# Side-chain changes at a minibinder interface with mouse TIMP-1

The surface covered by the binder lay in the C-terminal part of mouse metalloproteinase inhibitor 1 (TIMP-1), where short helices, strands and loops presented a mix of hydrophobic, polar and charged side chains. The starting design, an 89-residue minibinder, met this surface mainly through helix 4, with further contacts from helices 1 and 5.

Target sequence: CSCAPPHPQTAFCNSDLVIRAKFMGSPEINETTLYQRYKIKMTKMLKGFKAVGNAADIRYAYTPVMESLCGYAHKSQNRSEEFLITGRLRNGNLHISACSFLVPWRTLSPAQQRAFSKTYSAGCGVCTVFPCLSIPCKLESDTHCLWTDQVLVGSEDYQSRHFACLPRNPGLCTWRSLGAR

Starting binder sequence: LDLVDEYIADAEDPAEKSDLEAGKEFISFMQEQGDLSPESEKLVLAKMKKMDKDELKALFFFLSQLAAAEDPTLNGYAELVAKYLKENY

Structure prediction before any mutation:
Amino acid sequence: CSCAPPHPQTAFCNSDLVIRAKFMGSPEINETTLYQRYKIKMTKMLKGFKAVGNAADIRYAYTPVMESLCGYAHKSQNRSEEFLITGRLRNGNLHISACSFLVPWRTLSPAQQRAFSKTYSAGCGVCTVFPCLSIPCKLESDTHCLWTDQVLVGSEDYQSRHFACLPRNPGLCTWRSLGAR
Amino acid sequence: LDLVDEYIADAEDPAEKSDLEAGKEFISFMQEQGDLSPESEKLVLAKMKKMDKDELKALFFFLSQLAAAEDPTLNGYAELVAKYLKENY
Repeated sequence: CSCAPPHPQTAFCNSDLVIRAKFMGSPEINETTLYQRYKIKMTKMLKGFKAVGNAADIRYAYTPVMESLCGYAHKSQNRSEEFLITGRLRNGNLHISACSFLVPWRTLSPAQQRAFSKTYSAGCGVCTVFPCLSIPCKLESDTHCLWTDQVLVGSEDYQSRHFACLPRNPGLCTWRSLGAR
Repeated sequence: LDLVDEYIADAEDPAEKSDLEAGKEFISFMQEQGDLSPESEKLVLAKMKKMDKDELKALFFFLSQLAAAEDPTLNGYAELVAKYLKENY
């Protein structure tokens, strides 16, 4: 499975669902479809209300069995730990992959937690986090924020941890600090 | 340096504000040198050796943004910081 990790805002904006949930054990494997599903206990929905309704209870996260198809393999045995889970809806079901932004909630800084709850939403559909992999970078639109973390080998999280790409004026987006470093 | 000034104005922590102002001064120093040269490289590296990893990552962020948006002469310095981070971390 080959995918570059997205900026957290990109993951938020491109996902149909963003939730906080606990993984409740080993996945159930369907050998006919080659999909598996993890039972989850959702503790909070951060995005997806229009698609599934405010009272929806998301009980499963579906993913391919095969790593070559980017199947997500959950490693933690701690059933009490909350995860931030981003994913797409397919036939009413939450689908995730190894490429999804999916991390323990407690590893997010307080600023990032607020960003997933409120801040990133303001940039969706209006602003674009645009990656650059090597200097010189080219900024092709006033609504793009140039994401340069990936130029730095092994240090690729500064903009990911500290900034959101938000509208400043009509037709203009800029990086805005999420707060304390 | 409008981007850096914006962040300085938004900073609430006095220590963060002071760090951002020092970073702005360093970038202004680079702009005064013009395009990266063997001479400016020596001066910049001497200052960078006094900076920790987090400070260098912040410096790279601002250089990469300013180089693309305002001042292409900063591209050489952005590459220098990236190379330094790769070799030392």

Each round altered the working design, the best variant up to that point, and was compared with it. All structures and all differences in binding came from computation, not experiment.

## Helices 4 and 5

Round 1 made the change E79I in binder helix 5, and predicted affinity stayed about level. Both glutamate and isoleucine rested against I135 in a target loop, which suggested that a fully hydrophobic side chain had little to add to this contact. E79 was retained.

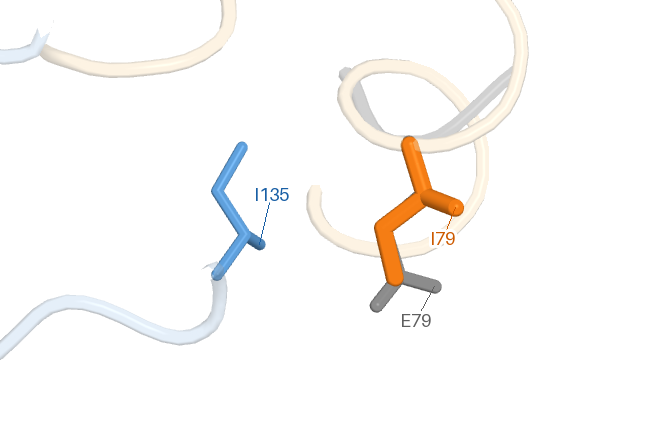
E79I beside target I135, with the old side chain in gray, the new one in orange and the target residue in blue. The close-ups each come from a single predicted structure, whose polar contacts are dashed; the text counts only contacts that most of the models share.

In round 2, A58L in helix 4 raised predicted affinity slightly. Leucine, like alanine, lay against Y158 in a target helix, and its greater reach may have covered the aromatic ring better. Elsewhere, binder Q65 gained packing against target L146, and binder K86 formed a hydrogen bond to the backbone of target V151. A58L entered the working design.

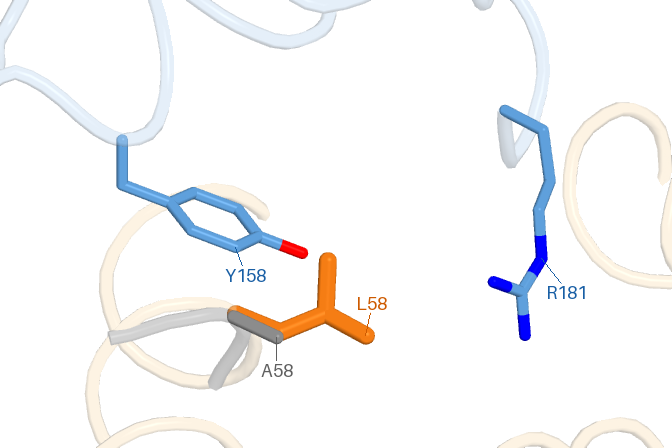
A58L with target residues Y158 and R181.

Round 3 introduced Q65D in helix 4, and the variant was predicted to bind far worse. Glutamine had lain against target L146 and formed hydrogen bonds with that residue's backbone and with target W175. Aspartate only grazed these two residues and target L139. Being shorter and unable to donate a hydrogen bond, it probably could not bridge the same partners. Q65 stayed.

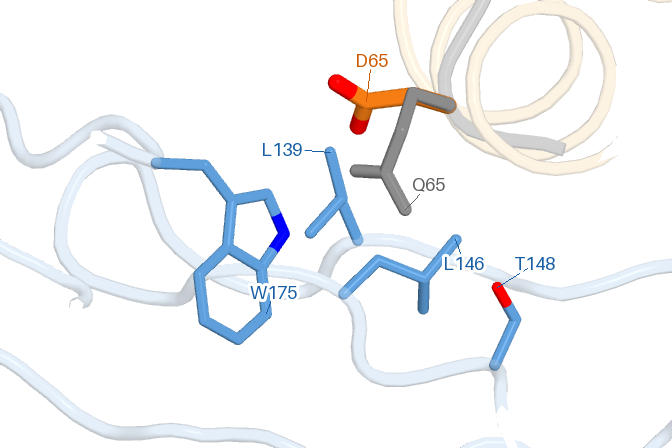
Q65D with target residues L139, L146, T148 and W175.

With L58W in round 4, predicted affinity fell. Tryptophan still met target Y158, but neighboring binder K57 switched its salt bridge from target E156 to D157, and binder E6 lost its salt bridge to target R168. The large indole may have fitted less comfortably than a medium-sized side chain. The working design kept leucine.

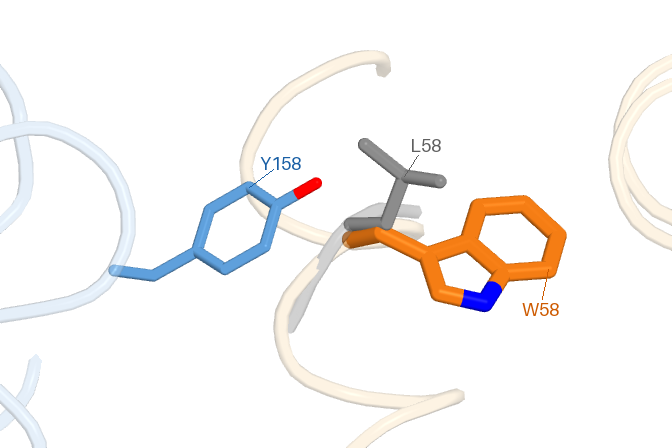
L58W beside target Y158.

Round 5 combined K57H in helix 4 with K86F in helix 5 and left predicted affinity essentially unchanged. Histidine preserved the contact with target Y158 but gave up lysine's salt bridge to E156. Binder F86 touched target V153, without the former backbone hydrogen bond to V151 or the contact with L152. New salt bridges from binder E6 and D13 to target R176 and R181, respectively, may have offset these losses. Neither change was adopted.

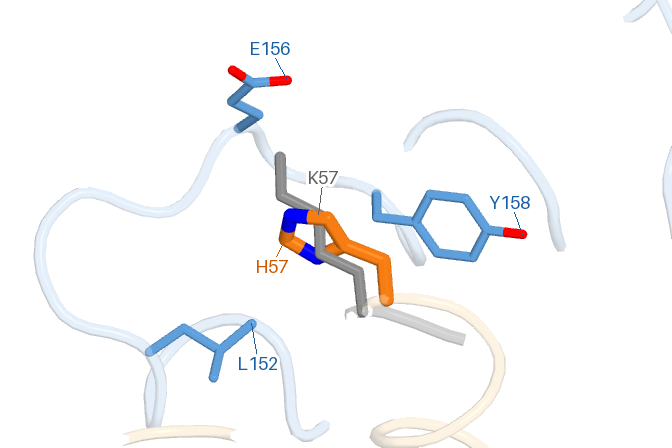
K57H with target residues L152, E156 and Y158.

The round 6 variant, F61L in helix 4, was predicted to bind worse. Leucine reached the same target residues as phenylalanine, namely Q159, F163 and W175, so its partners alone did not explain the result. A flat ring plausibly filled this aromatic patch more completely. The hydrogen bond from binder S64 to target T148 also disappeared, and F61 was kept.

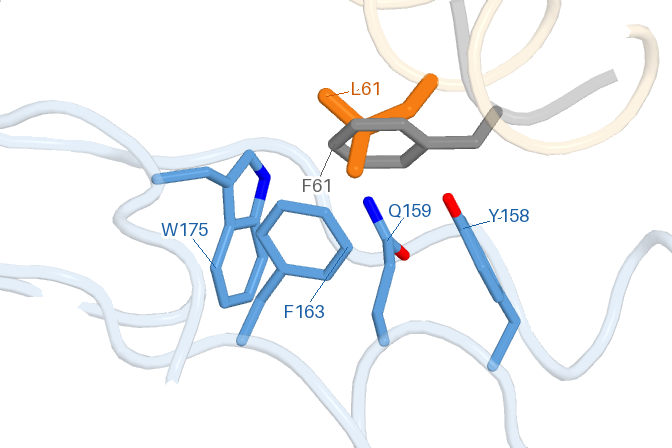
F61L with target residues Y158, Q159, F163 and W175.

## Helix 1, position 57 and a nearby binder loop

Round 7 paired E6W in helix 1 with K57R in helix 4, and predicted affinity rose slightly. Binder position 6 exchanged a salt bridge with target R168 for packing against R168 and T174, both in strands. Binder R57 remained against target Y158 and formed salt bridges with both E156 and D157, whereas lysine had paired with E156 alone. Arginine's broad guanidinium group can serve adjacent acids, but the gain could not be assigned to either change separately. Both were carried forward.

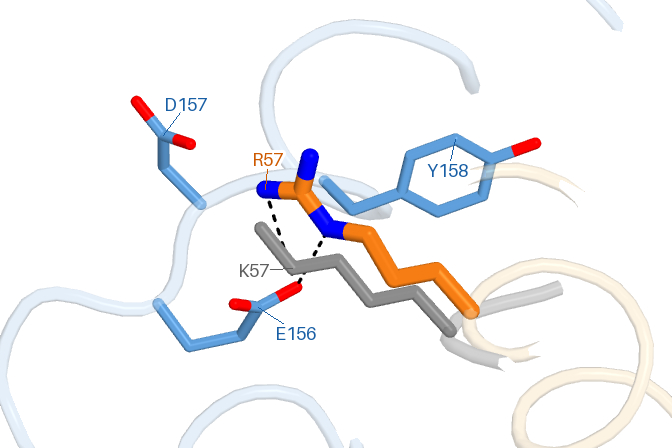
K57R with target residues E156, D157 and Y158.

D52S, in a binder loop, made no appreciable difference to predicted affinity in round 8. Neither aspartate nor serine held a lasting contact with the target, which probably explained why removing the charge mattered so little. The working design retained D52.

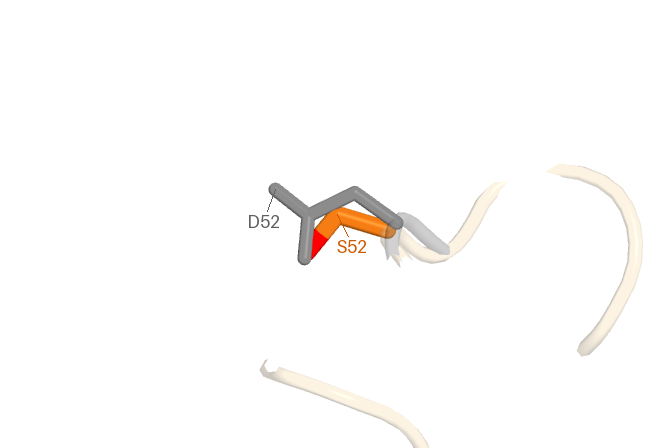
D52S, with no target residue near enough to be shown.

## The helix 4 face and its flanks

In round 9, F60T in helix 4 lowered predicted affinity sharply. Phenylalanine had sat against target T148, V151 and L152, while threonine only brushed L152. The binder shifted on the target, and its R57 lost both salt bridges. The small, polar replacement appeared unable to fill a largely hydrophobic site that helped set the binder's position. F60 remained in place.

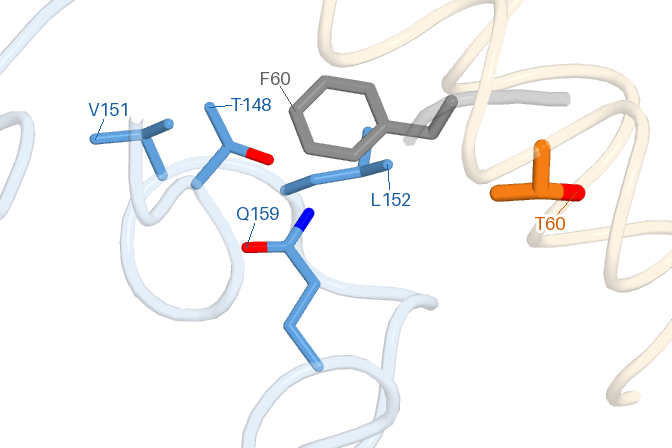
F60T with target residues T148, V151, L152 and Q159.

Round 10 brought R57H and L58A together in helix 4, giving a variant predicted to bind worse. Histidine touched target E156 and Y158, but offered a hydrogen bond to E156 in place of arginine's salt bridges. Alanine scarcely reached Y158. The decline agreed with the earlier slight preference for leucine at binder position 58, although either change could have contributed. Both were set aside.

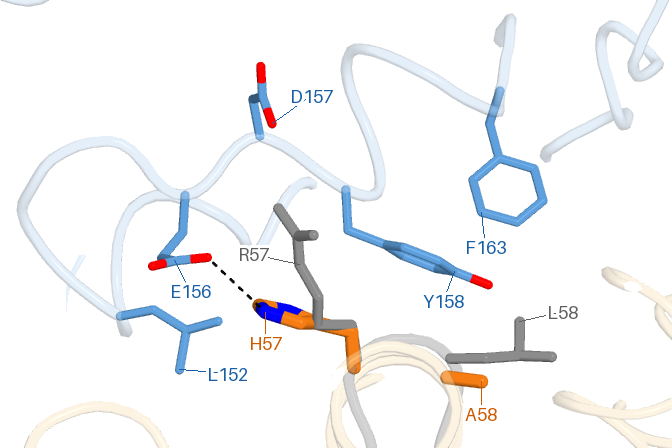
R57H and L58A with target residues L152, E156, D157, Y158 and F163.

Round 11 tested S64H in helix 4, and predicted affinity fell steeply. Serine had fitted against target T148 and formed a hydrogen bond with it. Histidine instead bonded to the backbone of target C137 and leaned on L146, while binder R57 lost its salt bridges and binder L58 left target Y158. The ring was probably too large for the space serine had occupied, so that its new contacts came at the expense of others along the helix. S64 was retained.

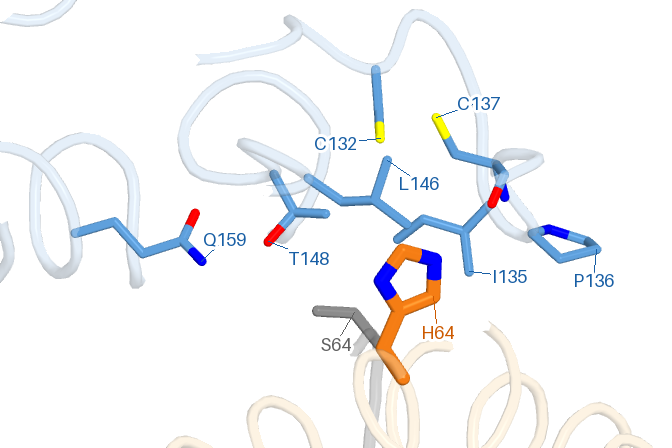
S64H among target residues including I135, C137, L146 and T148.

The round 12 pair, R57H in helix 4 and E79R in helix 5, was predicted to bind about as well as the working design. Histidine again kept the contact with target Y158 and lost the salt bridges. Binder R79 stayed against target I135 and added a hydrogen bond to its backbone, and binder K53 took up a salt bridge with target E156. These contacts may have compensated, suggesting that the salt bridges from position 57 were replaceable. The pair was not carried forward.

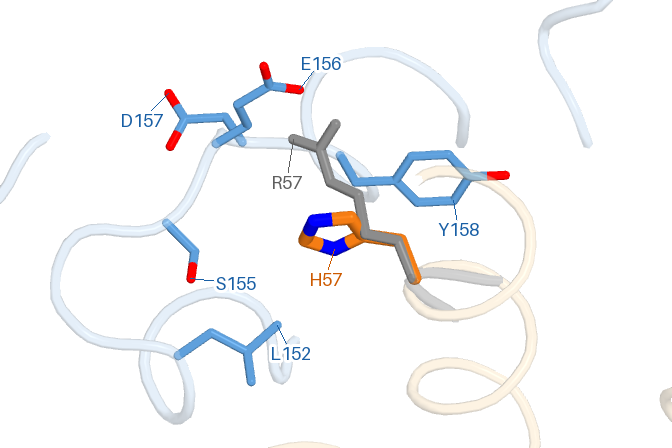
R57H with target residues L152, S155, E156, D157 and Y158.

In round 13, Y7M in helix 1 raised predicted affinity. Tyrosine had contacted target F163 and W175 and formed a hydrogen bond to the W175 backbone, whereas methionine touched only F163. Those contacts did not account for the gain. The flexible side chain may have let its surroundings settle more favorably, since binder W6 now reached target L172 and binder E16 formed a hydrogen bond with target S177. Y7M joined the working design.

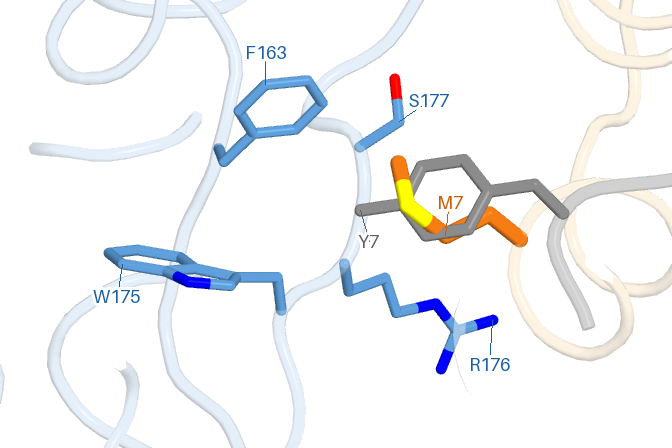
Y7M with target residues F163, W175, R176 and S177.

Round 14 combined R57L and S64N in helix 4, and predicted affinity dropped by a large margin. Leucine lay against target S155 and Y158 but had no charge to pair with E156 or D157. Asparagine lost serine's hydrogen bond to target T148 and made only glancing contact with I135, L146 and T148. As in round 11, a poor outcome accompanied a larger residue at binder position 64, although here its effect could not be separated from that of R57L. Neither change was kept.

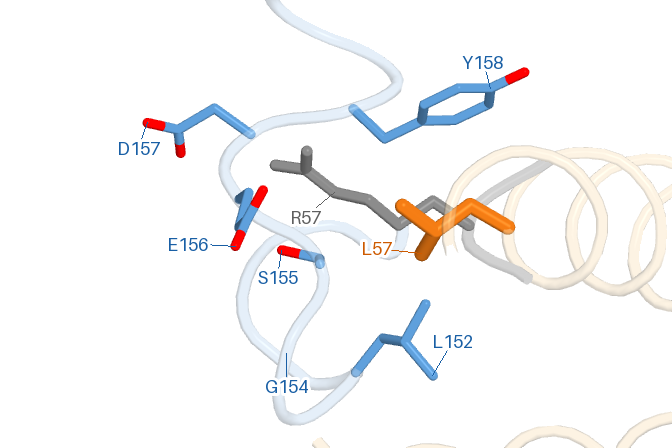
R57L with target residues L152, G154, S155, E156, D157 and Y158.

## The interface as a whole

The best design overall was the round 13 variant, which carried E6W, Y7M, K57R and A58L. It was predicted to bind far better than the starting design, and its interface was modelled with confidence.

Final binder sequence: LDLVDWMIADAEDPAEKSDLEAGKEFISFMQEQGDLSPESEKLVLAKMKKMDKDELRLLFFFLSQLAAAEDPTLNGYAELVAKYLKENY

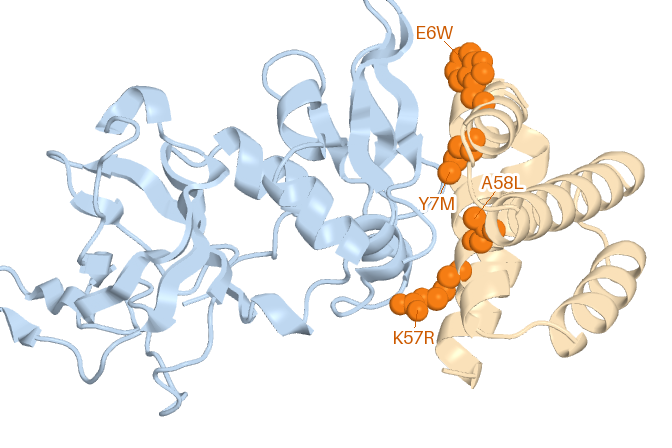
The whole final complex, with the target in pale blue, the binder in pale orange and side chains that differ from the start as orange spheres.

The predictions favored an interface carried by binder positions 60, 61, 64 and 65 on helix 4. They called for a large hydrophobic ring at 60 against target T148, V151 and L152, and another at 61 against target Q159, F163 and W175. Position 64 was best served by a small side chain that could hydrogen-bond to target T148, and position 65 by an amide long enough to reach target W175 and the L146 backbone.

Around this core, the predictions favored a medium-sized aliphatic residue at binder position 58 against target Y158, and methionine over tyrosine at 7 against target F163. Tryptophan at 6, against target R168, and arginine at 57, beside target E156 and D157, were slightly favored as a pair, while the changes tried at 52, 79 and 86 showed no advantage. The predictions argued most strongly against a small polar residue at 60, added bulk at 64 and a short acid at 65, and also disfavored leucine at 61 and tryptophan at 58.